# Nanobody substitutions against a DUF4327 protein

The target is a DUF4327 domain-containing protein from Cyanophyceae.

Target sequence: MAVLERYCISDFQDEVRALVARGSVGRQQRIYELKRFFDDRQWPEVEHLLNEYDYLLRGRIIDLVGAECWTND

Starting nanobody: QVQLVESGGGMVQPGGSLRLSCAASGFSMYFSSMHWVRRAPGKGPEWVSTISGGGDKIYYADSVKGRFTISRDNAKNTLYLQMNSLKPEDTALYYCAKGILFEPVGIEGLRYWGQGTQVTVSS

The predicted pose of the binder on its target:
Amino acid sequence: MAVLERYCISDFQDEVRALVARGSVGRQQRIYELKRFFDDRQWPEVEHLLNEYDYLLRGRIIDLVGAECWTND
Amino acid sequence: QVQLVESGGGMVQPGGSLRLSCAASGFSMYFSSMHWVRRAPGKGPEWVSTISGGGDKIYYADSVKGRFTISRDNAKNTLYLQMNSLKPEDTALYYCAKGILFEPVGIEGLRYWGQGTQVTVSS
């Protein structure tokens, strides 16, 4: 196992949760719409990570990060 | 918890060099754009440089181009700023800041900041 980058699915999910919280993407948007926030070389790694955890690119962001909290942050 | 700790500041004469470091914890730098922002005495924050999570995209303020070099070591989760040919107007508190992925936001959109490291260029 090569030591390349120090990340896992939870690191990615945390970033997406932050984007949702600031209103940059909505929970109803498709996961593939996140591509614009990555370098071209990063996106294949993100796709691979998503596939490892059975997340479909056509799935919605809510499927990736869970239900919206009612309380204001 | 996101934490950013800057170091490497100090006093130098004009024309001198300094290398700033920013140790990051609580997140993976691979996914985050990272930024250097400075604040001169009595002034508001001024964006200095940005590097994307993958390192492919690097940007500098015109006032520092050719003199400053941003870099990152994702294995050490550390951001750097090499500052050469320093001028008195570079005197400021230098902050490391974390973006959310590579979202194109201005300074006001950066929520995660370190405490800053002081750079003083004076003869």

All structures and binding changes here are computed predictions, and none has been checked by measurement.

## Step 1: E103D+R111P

With E103D+R111P in CDR3, predicted affinity improves, and the pair becomes the baseline. The shorter D103 keeps the salt bridge to target R22 and the hydrogen bond to target S24. It stops packing against R22, which binder V105 now does. Proline at 111 removes a positive charge close to that same arginine. Less repulsion is a plausible reason for the gain, but this step cannot separate the two substitutions.

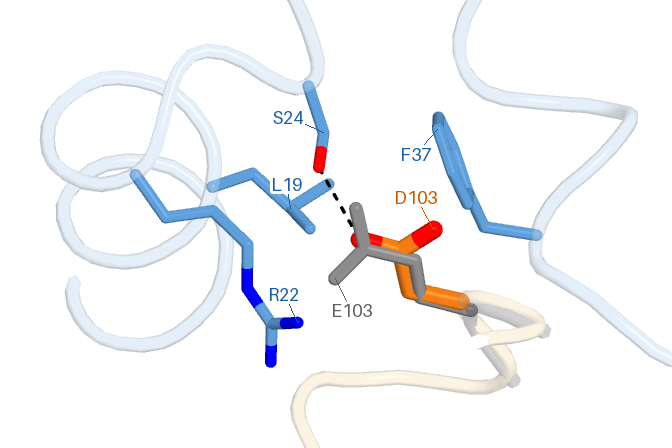
E103D, with the old side chain in gray, the new one in orange and target L19, R22, S24 and F37 in blue. Dashes in these pictures mark polar contacts in a single prediction; only those that persist from model to model count as bonds in the text.

## Step 2: S52Y

Give the binder S52Y and it is expected to bind far worse. In CDR2, S52 hydrogen-bonds to target D39. The variant cannot be placed reliably, so it is only an inference that tyrosine is too bulky to put its hydroxyl in the same spot.

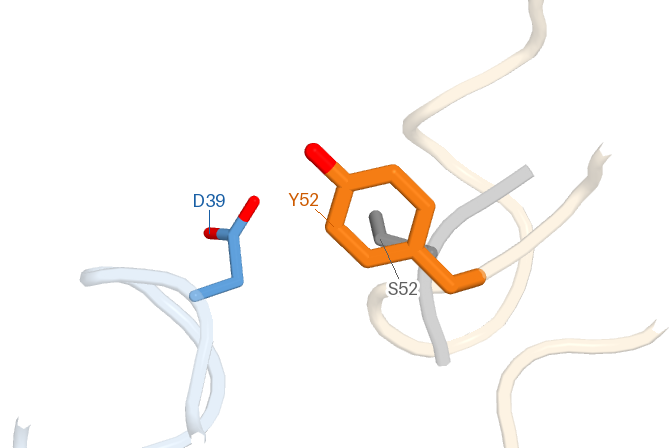
S52Y beside target D39.

## Step 3: D56Q+F102M

D56Q+F102M is predicted to be strongly unfavorable for binding. In CDR2, D56 sits near the like charge of target D39 but also forms a salt bridge with target R41, which neutral glutamine cannot do. In CDR3, F102 makes a backbone hydrogen bond with target F37. No trustworthy complex emerges, and either substitution could be responsible.

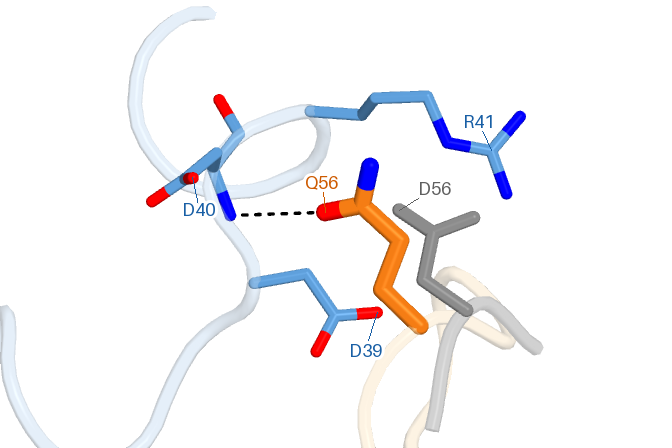
D56Q with target D39, D40 and R41.

## Step 4: F102K

With F102K, computed affinity drops. Lysine keeps the backbone bond to target F37, rests against that residue and adds a salt bridge to target D39. However, binder G55 and D56 each lose a contact with D39, and binder I100 comes away from target E15. The new charge pair may compete with CDR2 for the same aspartate.

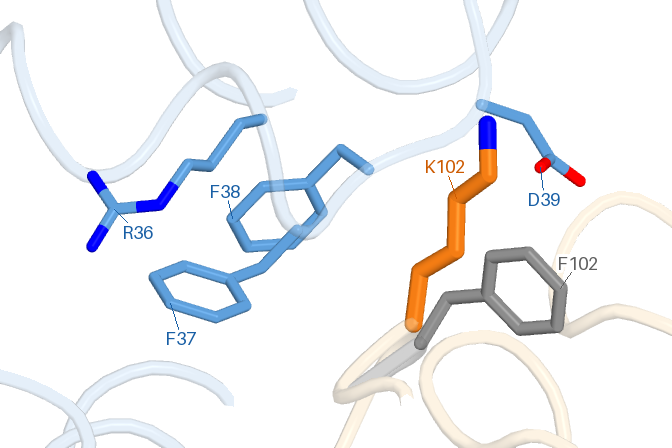
F102K with target R36, F37, F38 and D39.

## Step 5: F102N

If the binder gets F102N, it is expected to bind better, so this substitution joins the baseline. Asparagine retains the backbone pairing with target F37, packs against it and adds hydrogen bonds to its backbone and to target D39 and Q42. A short, neutral amide can both donate and accept hydrogen bonds, which may suit this polar spot better than phenylalanine or lysine.

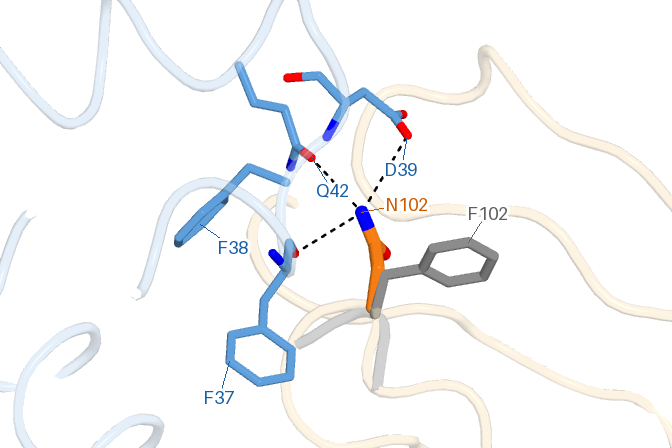
F102N with target F37, F38, D39 and Q42.

## Step 6: G54Q+I100L

G54Q+I100L is modelled as very unfavorable. In CDR2, Q54 keeps the backbone bond to target D39 and gains contacts with target R41 and Q42. In CDR3, L100 still touches target A18, L19 and R22 but loses E15. Binder F31 also loses target D11 and E15, and binder N102 loses its bond to target Q42. The added contacts seem not to repay these losses, though neither substitution can be blamed alone.

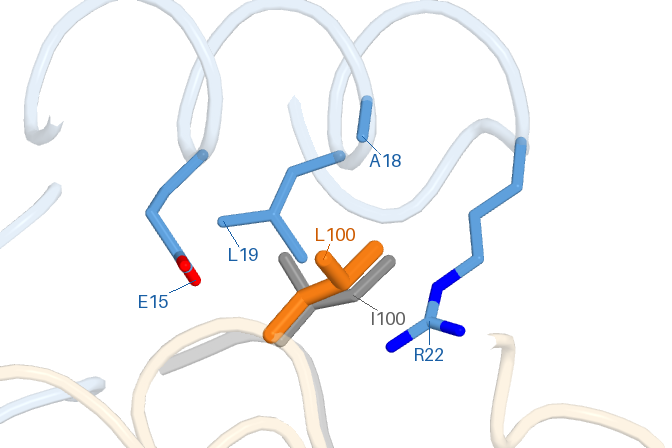
I100L with target E15, A18, L19 and R22.

## Step 7: K98N

With K98N, predicted affinity falls sharply. K98, at the start of CDR3, forms a salt bridge with target E15. The variant has no dependable bound structure, but a shorter, uncharged side chain would give up that pairing.

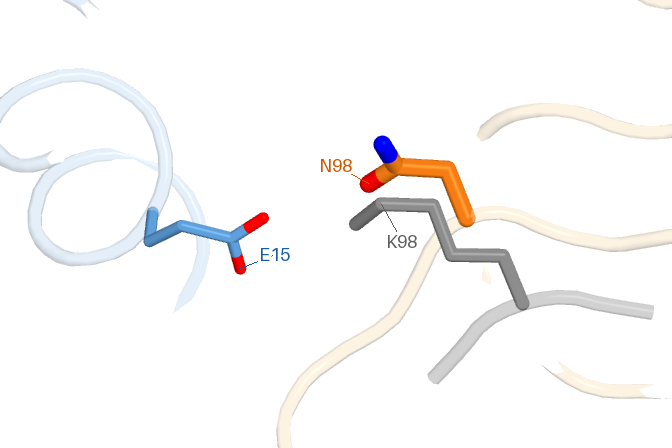
K98N with target E15.

## Step 8: Y30F

Give the binder Y30F and it is predicted to bind about as before, so the baseline keeps tyrosine. Both rings at this CDR1 position lie against target Y7 and Q42, and the backbone bond to Q42 remains. A hydrogen bond to target E45 gives way to simple packing, suggesting that the hydroxyl adds little.

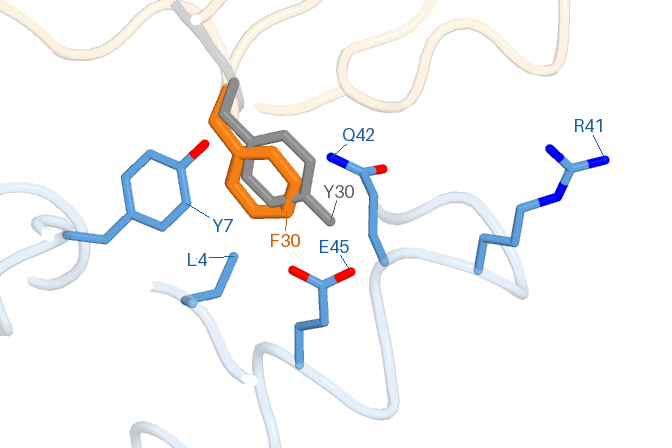
Y30F with target L4, Y7, R41, Q42 and E45.

## Step 9: F31N+L101N

F31N+L101N is computed to be highly unfavorable. In the baseline, F31 of CDR1 and L101 of CDR3 together cover target Y7, F12, L19, F37 and F38. Small polar amides probably cover this hydrophobic patch poorly. The variant's placement is uncertain, however, and each substitution's share is unknown.

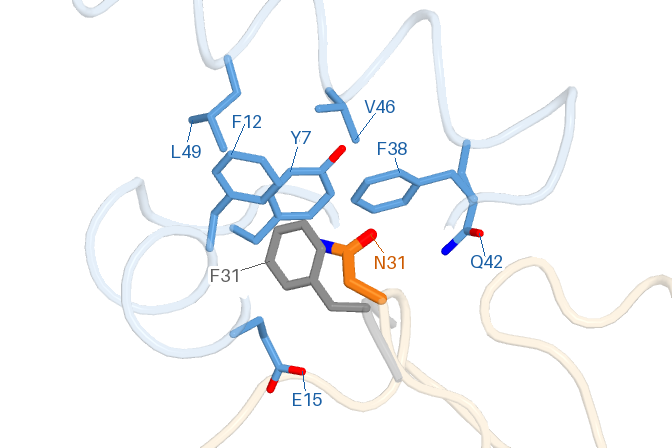
F31N, laid onto the earlier design's pose, with target residues including Y7, F12, E15 and F38.

## Step 10: I100W

With I100W, modelled affinity is much lower. Binder I100 fits against a target helix at E15, A18, L19 and R22. Tryptophan may be too large for that space, though there is no reliable structure to confirm it.

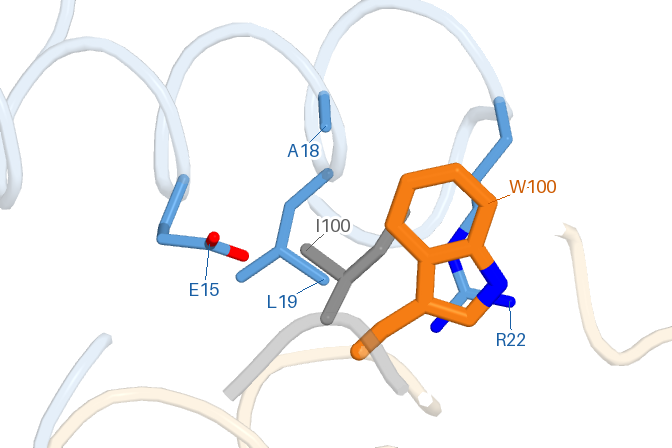
I100W with target E15, A18, L19 and R22.

## Step 11: D103E

If the binder gets D103E, restoring its original glutamate, it is expected to bind better, and this becomes the baseline. Both acids touch target L19 and F37, pair with R22 and hydrogen-bond to S24, so the contacts do not explain the gain. The result does suggest that R111P drove the improvement in step 1, although position 102 has changed since.

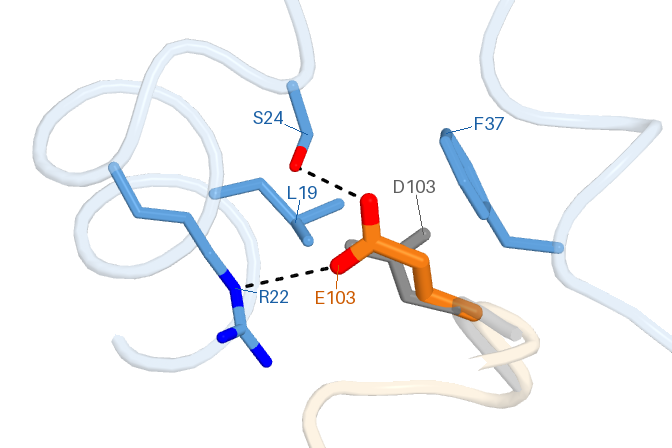
D103E with target L19, R22, S24 and F37.

## Step 12: S28K

S28K is predicted to be roughly neutral and is not kept. In CDR1, serine touches target Y7 and D11, while lysine touches only D11 and forms no salt bridge. Placing opposite charges near each other does not guarantee a gain.

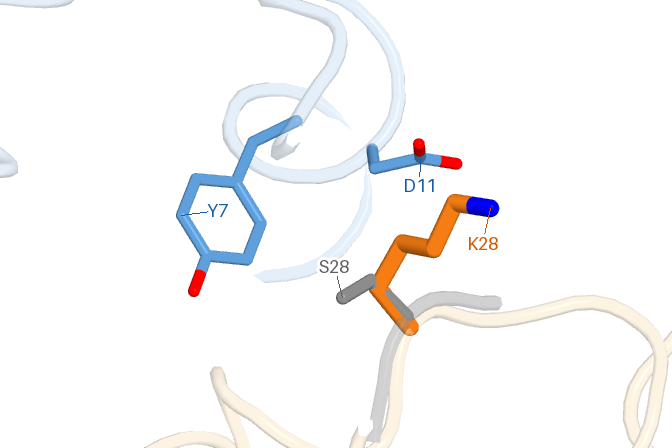
S28K with target Y7 and D11.

## Step 13: G53K+G55S

With G53K+G55S in CDR2, computed affinity drops steeply. G53 only grazes the target, whereas K53 reaches target F38 and Q42 and forms a salt bridge with E45. Meanwhile, binder positions 54 and 55 lose their backbone bonds to target D39, and binder Y30 loses its hold on target Q42. Glycine allows backbone shapes that other residues resist, so either substitution may distort the loop.

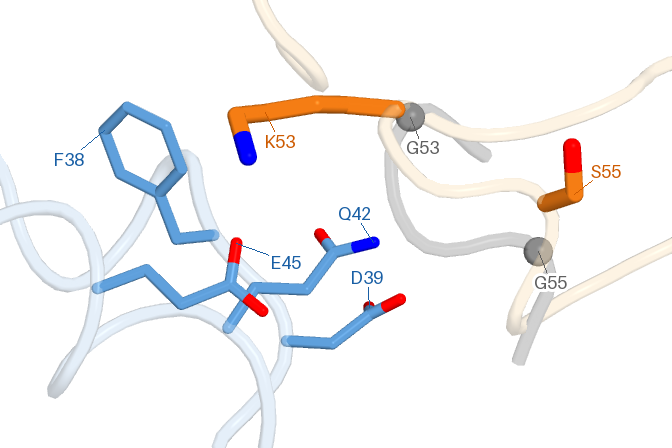
G53K+G55S with target F38, D39, Q42 and E45.

## Step 14: F27W+G99R

Give the binder F27W+G99R and it is expected to bind far worse. F27 in CDR1 only brushes target D11 and E15, and G99 in CDR3 only brushes E15. Larger side chains might crowd the loops, but without a credible bound structure the cause stays open.

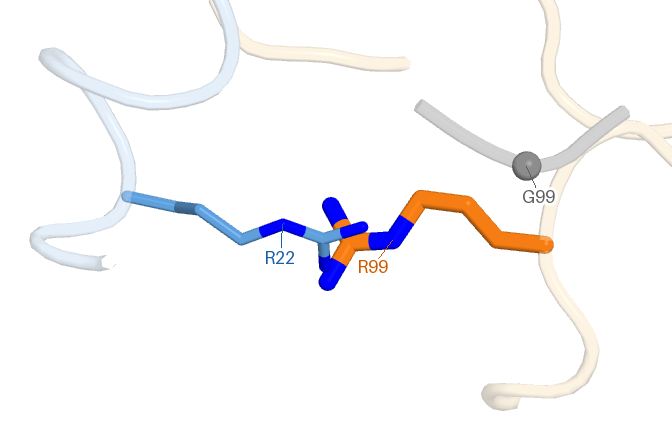
G99R, laid onto the earlier design's pose, with target R22.

## Step 15: K98A

K98A is predicted to be strongly unfavorable. The salt bridge to target E15 disappears, and alanine makes no lasting contact. The binder shifts, its F31 gaining contact with target F38 while its S32 loses the hydrogen bond to E15. Together with K98N, this suggests that the lysine helps anchor the binding orientation.

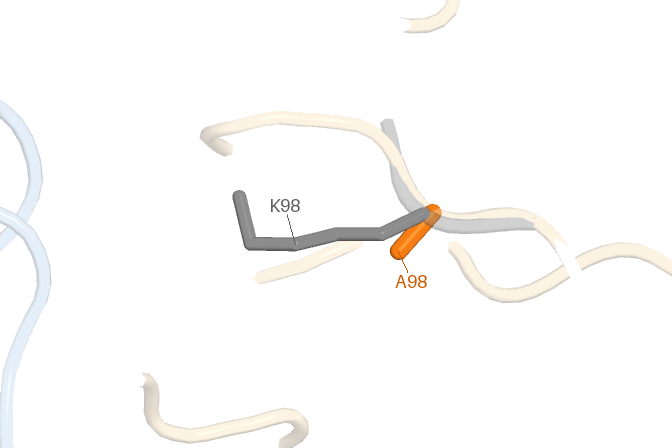
K98A, with the old binder laid onto the new pose and no target residue close enough to draw.

## Step 16: Y30Q

With Y30Q, predicted affinity declines, and the baseline stands. Glutamine still touches target Y7 and keeps the backbone bond to target Q42, but no longer packs against Q42. Binder F31 loses contact with target E15, and binder N102 loses its bond to Q42. Since phenylalanine is tolerated here, the ring appears to be what matters.

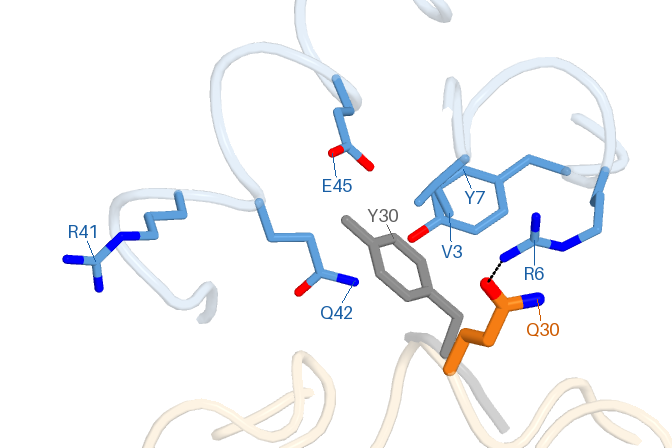
Y30Q with target residues including Y7, R41, Q42 and E45.

## What this target wants from a binder

The best design carries F102N+R111P and is predicted to bind far better than the start, with a confidently modelled interface.

Final sequence: QVQLVESGGGMVQPGGSLRLSCAASGFSMYFSSMHWVRRAPGKGPEWVSTISGGGDKIYYADSVKGRFTISRDNAKNTLYLQMNSLKPEDTALYYCAKGILNEPVGIEGLPYWGQGTQVTVSS

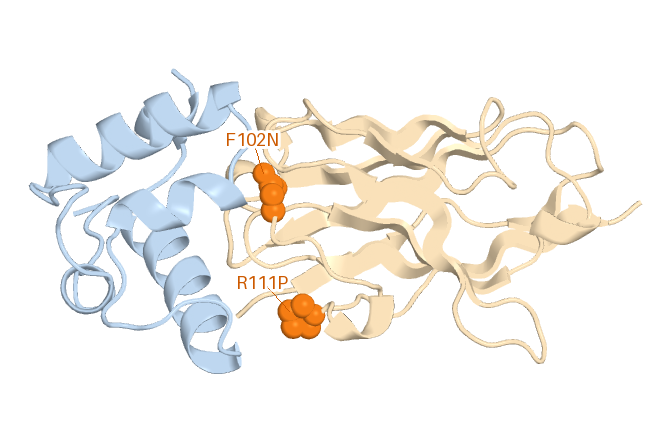
The final complex, with the target in pale blue, the binder in pale orange and binder N102 and P111 as orange spheres.

The predictions favor a hydrophobic center, with binder F31 and L101 on the target's aromatic patch, I100 against its helix and an aromatic ring at position 30. Around that center, they favor salt bridges from binder K98 to target E15, binder E103 to target R22 and, less certainly, binder D56 to target R41. Asparagine does best of the residues tried at 102, and removing the positive charge at 111 appears helpful.

They also favor keeping binder S52 and the CDR2 glycines, where the loop hydrogen-bonds to target D39. They disfavor bulky rings at 52 or 100, losing K98, making 31 and 101 both polar, and adding salt bridges at the cost of existing backbone hydrogen bonds.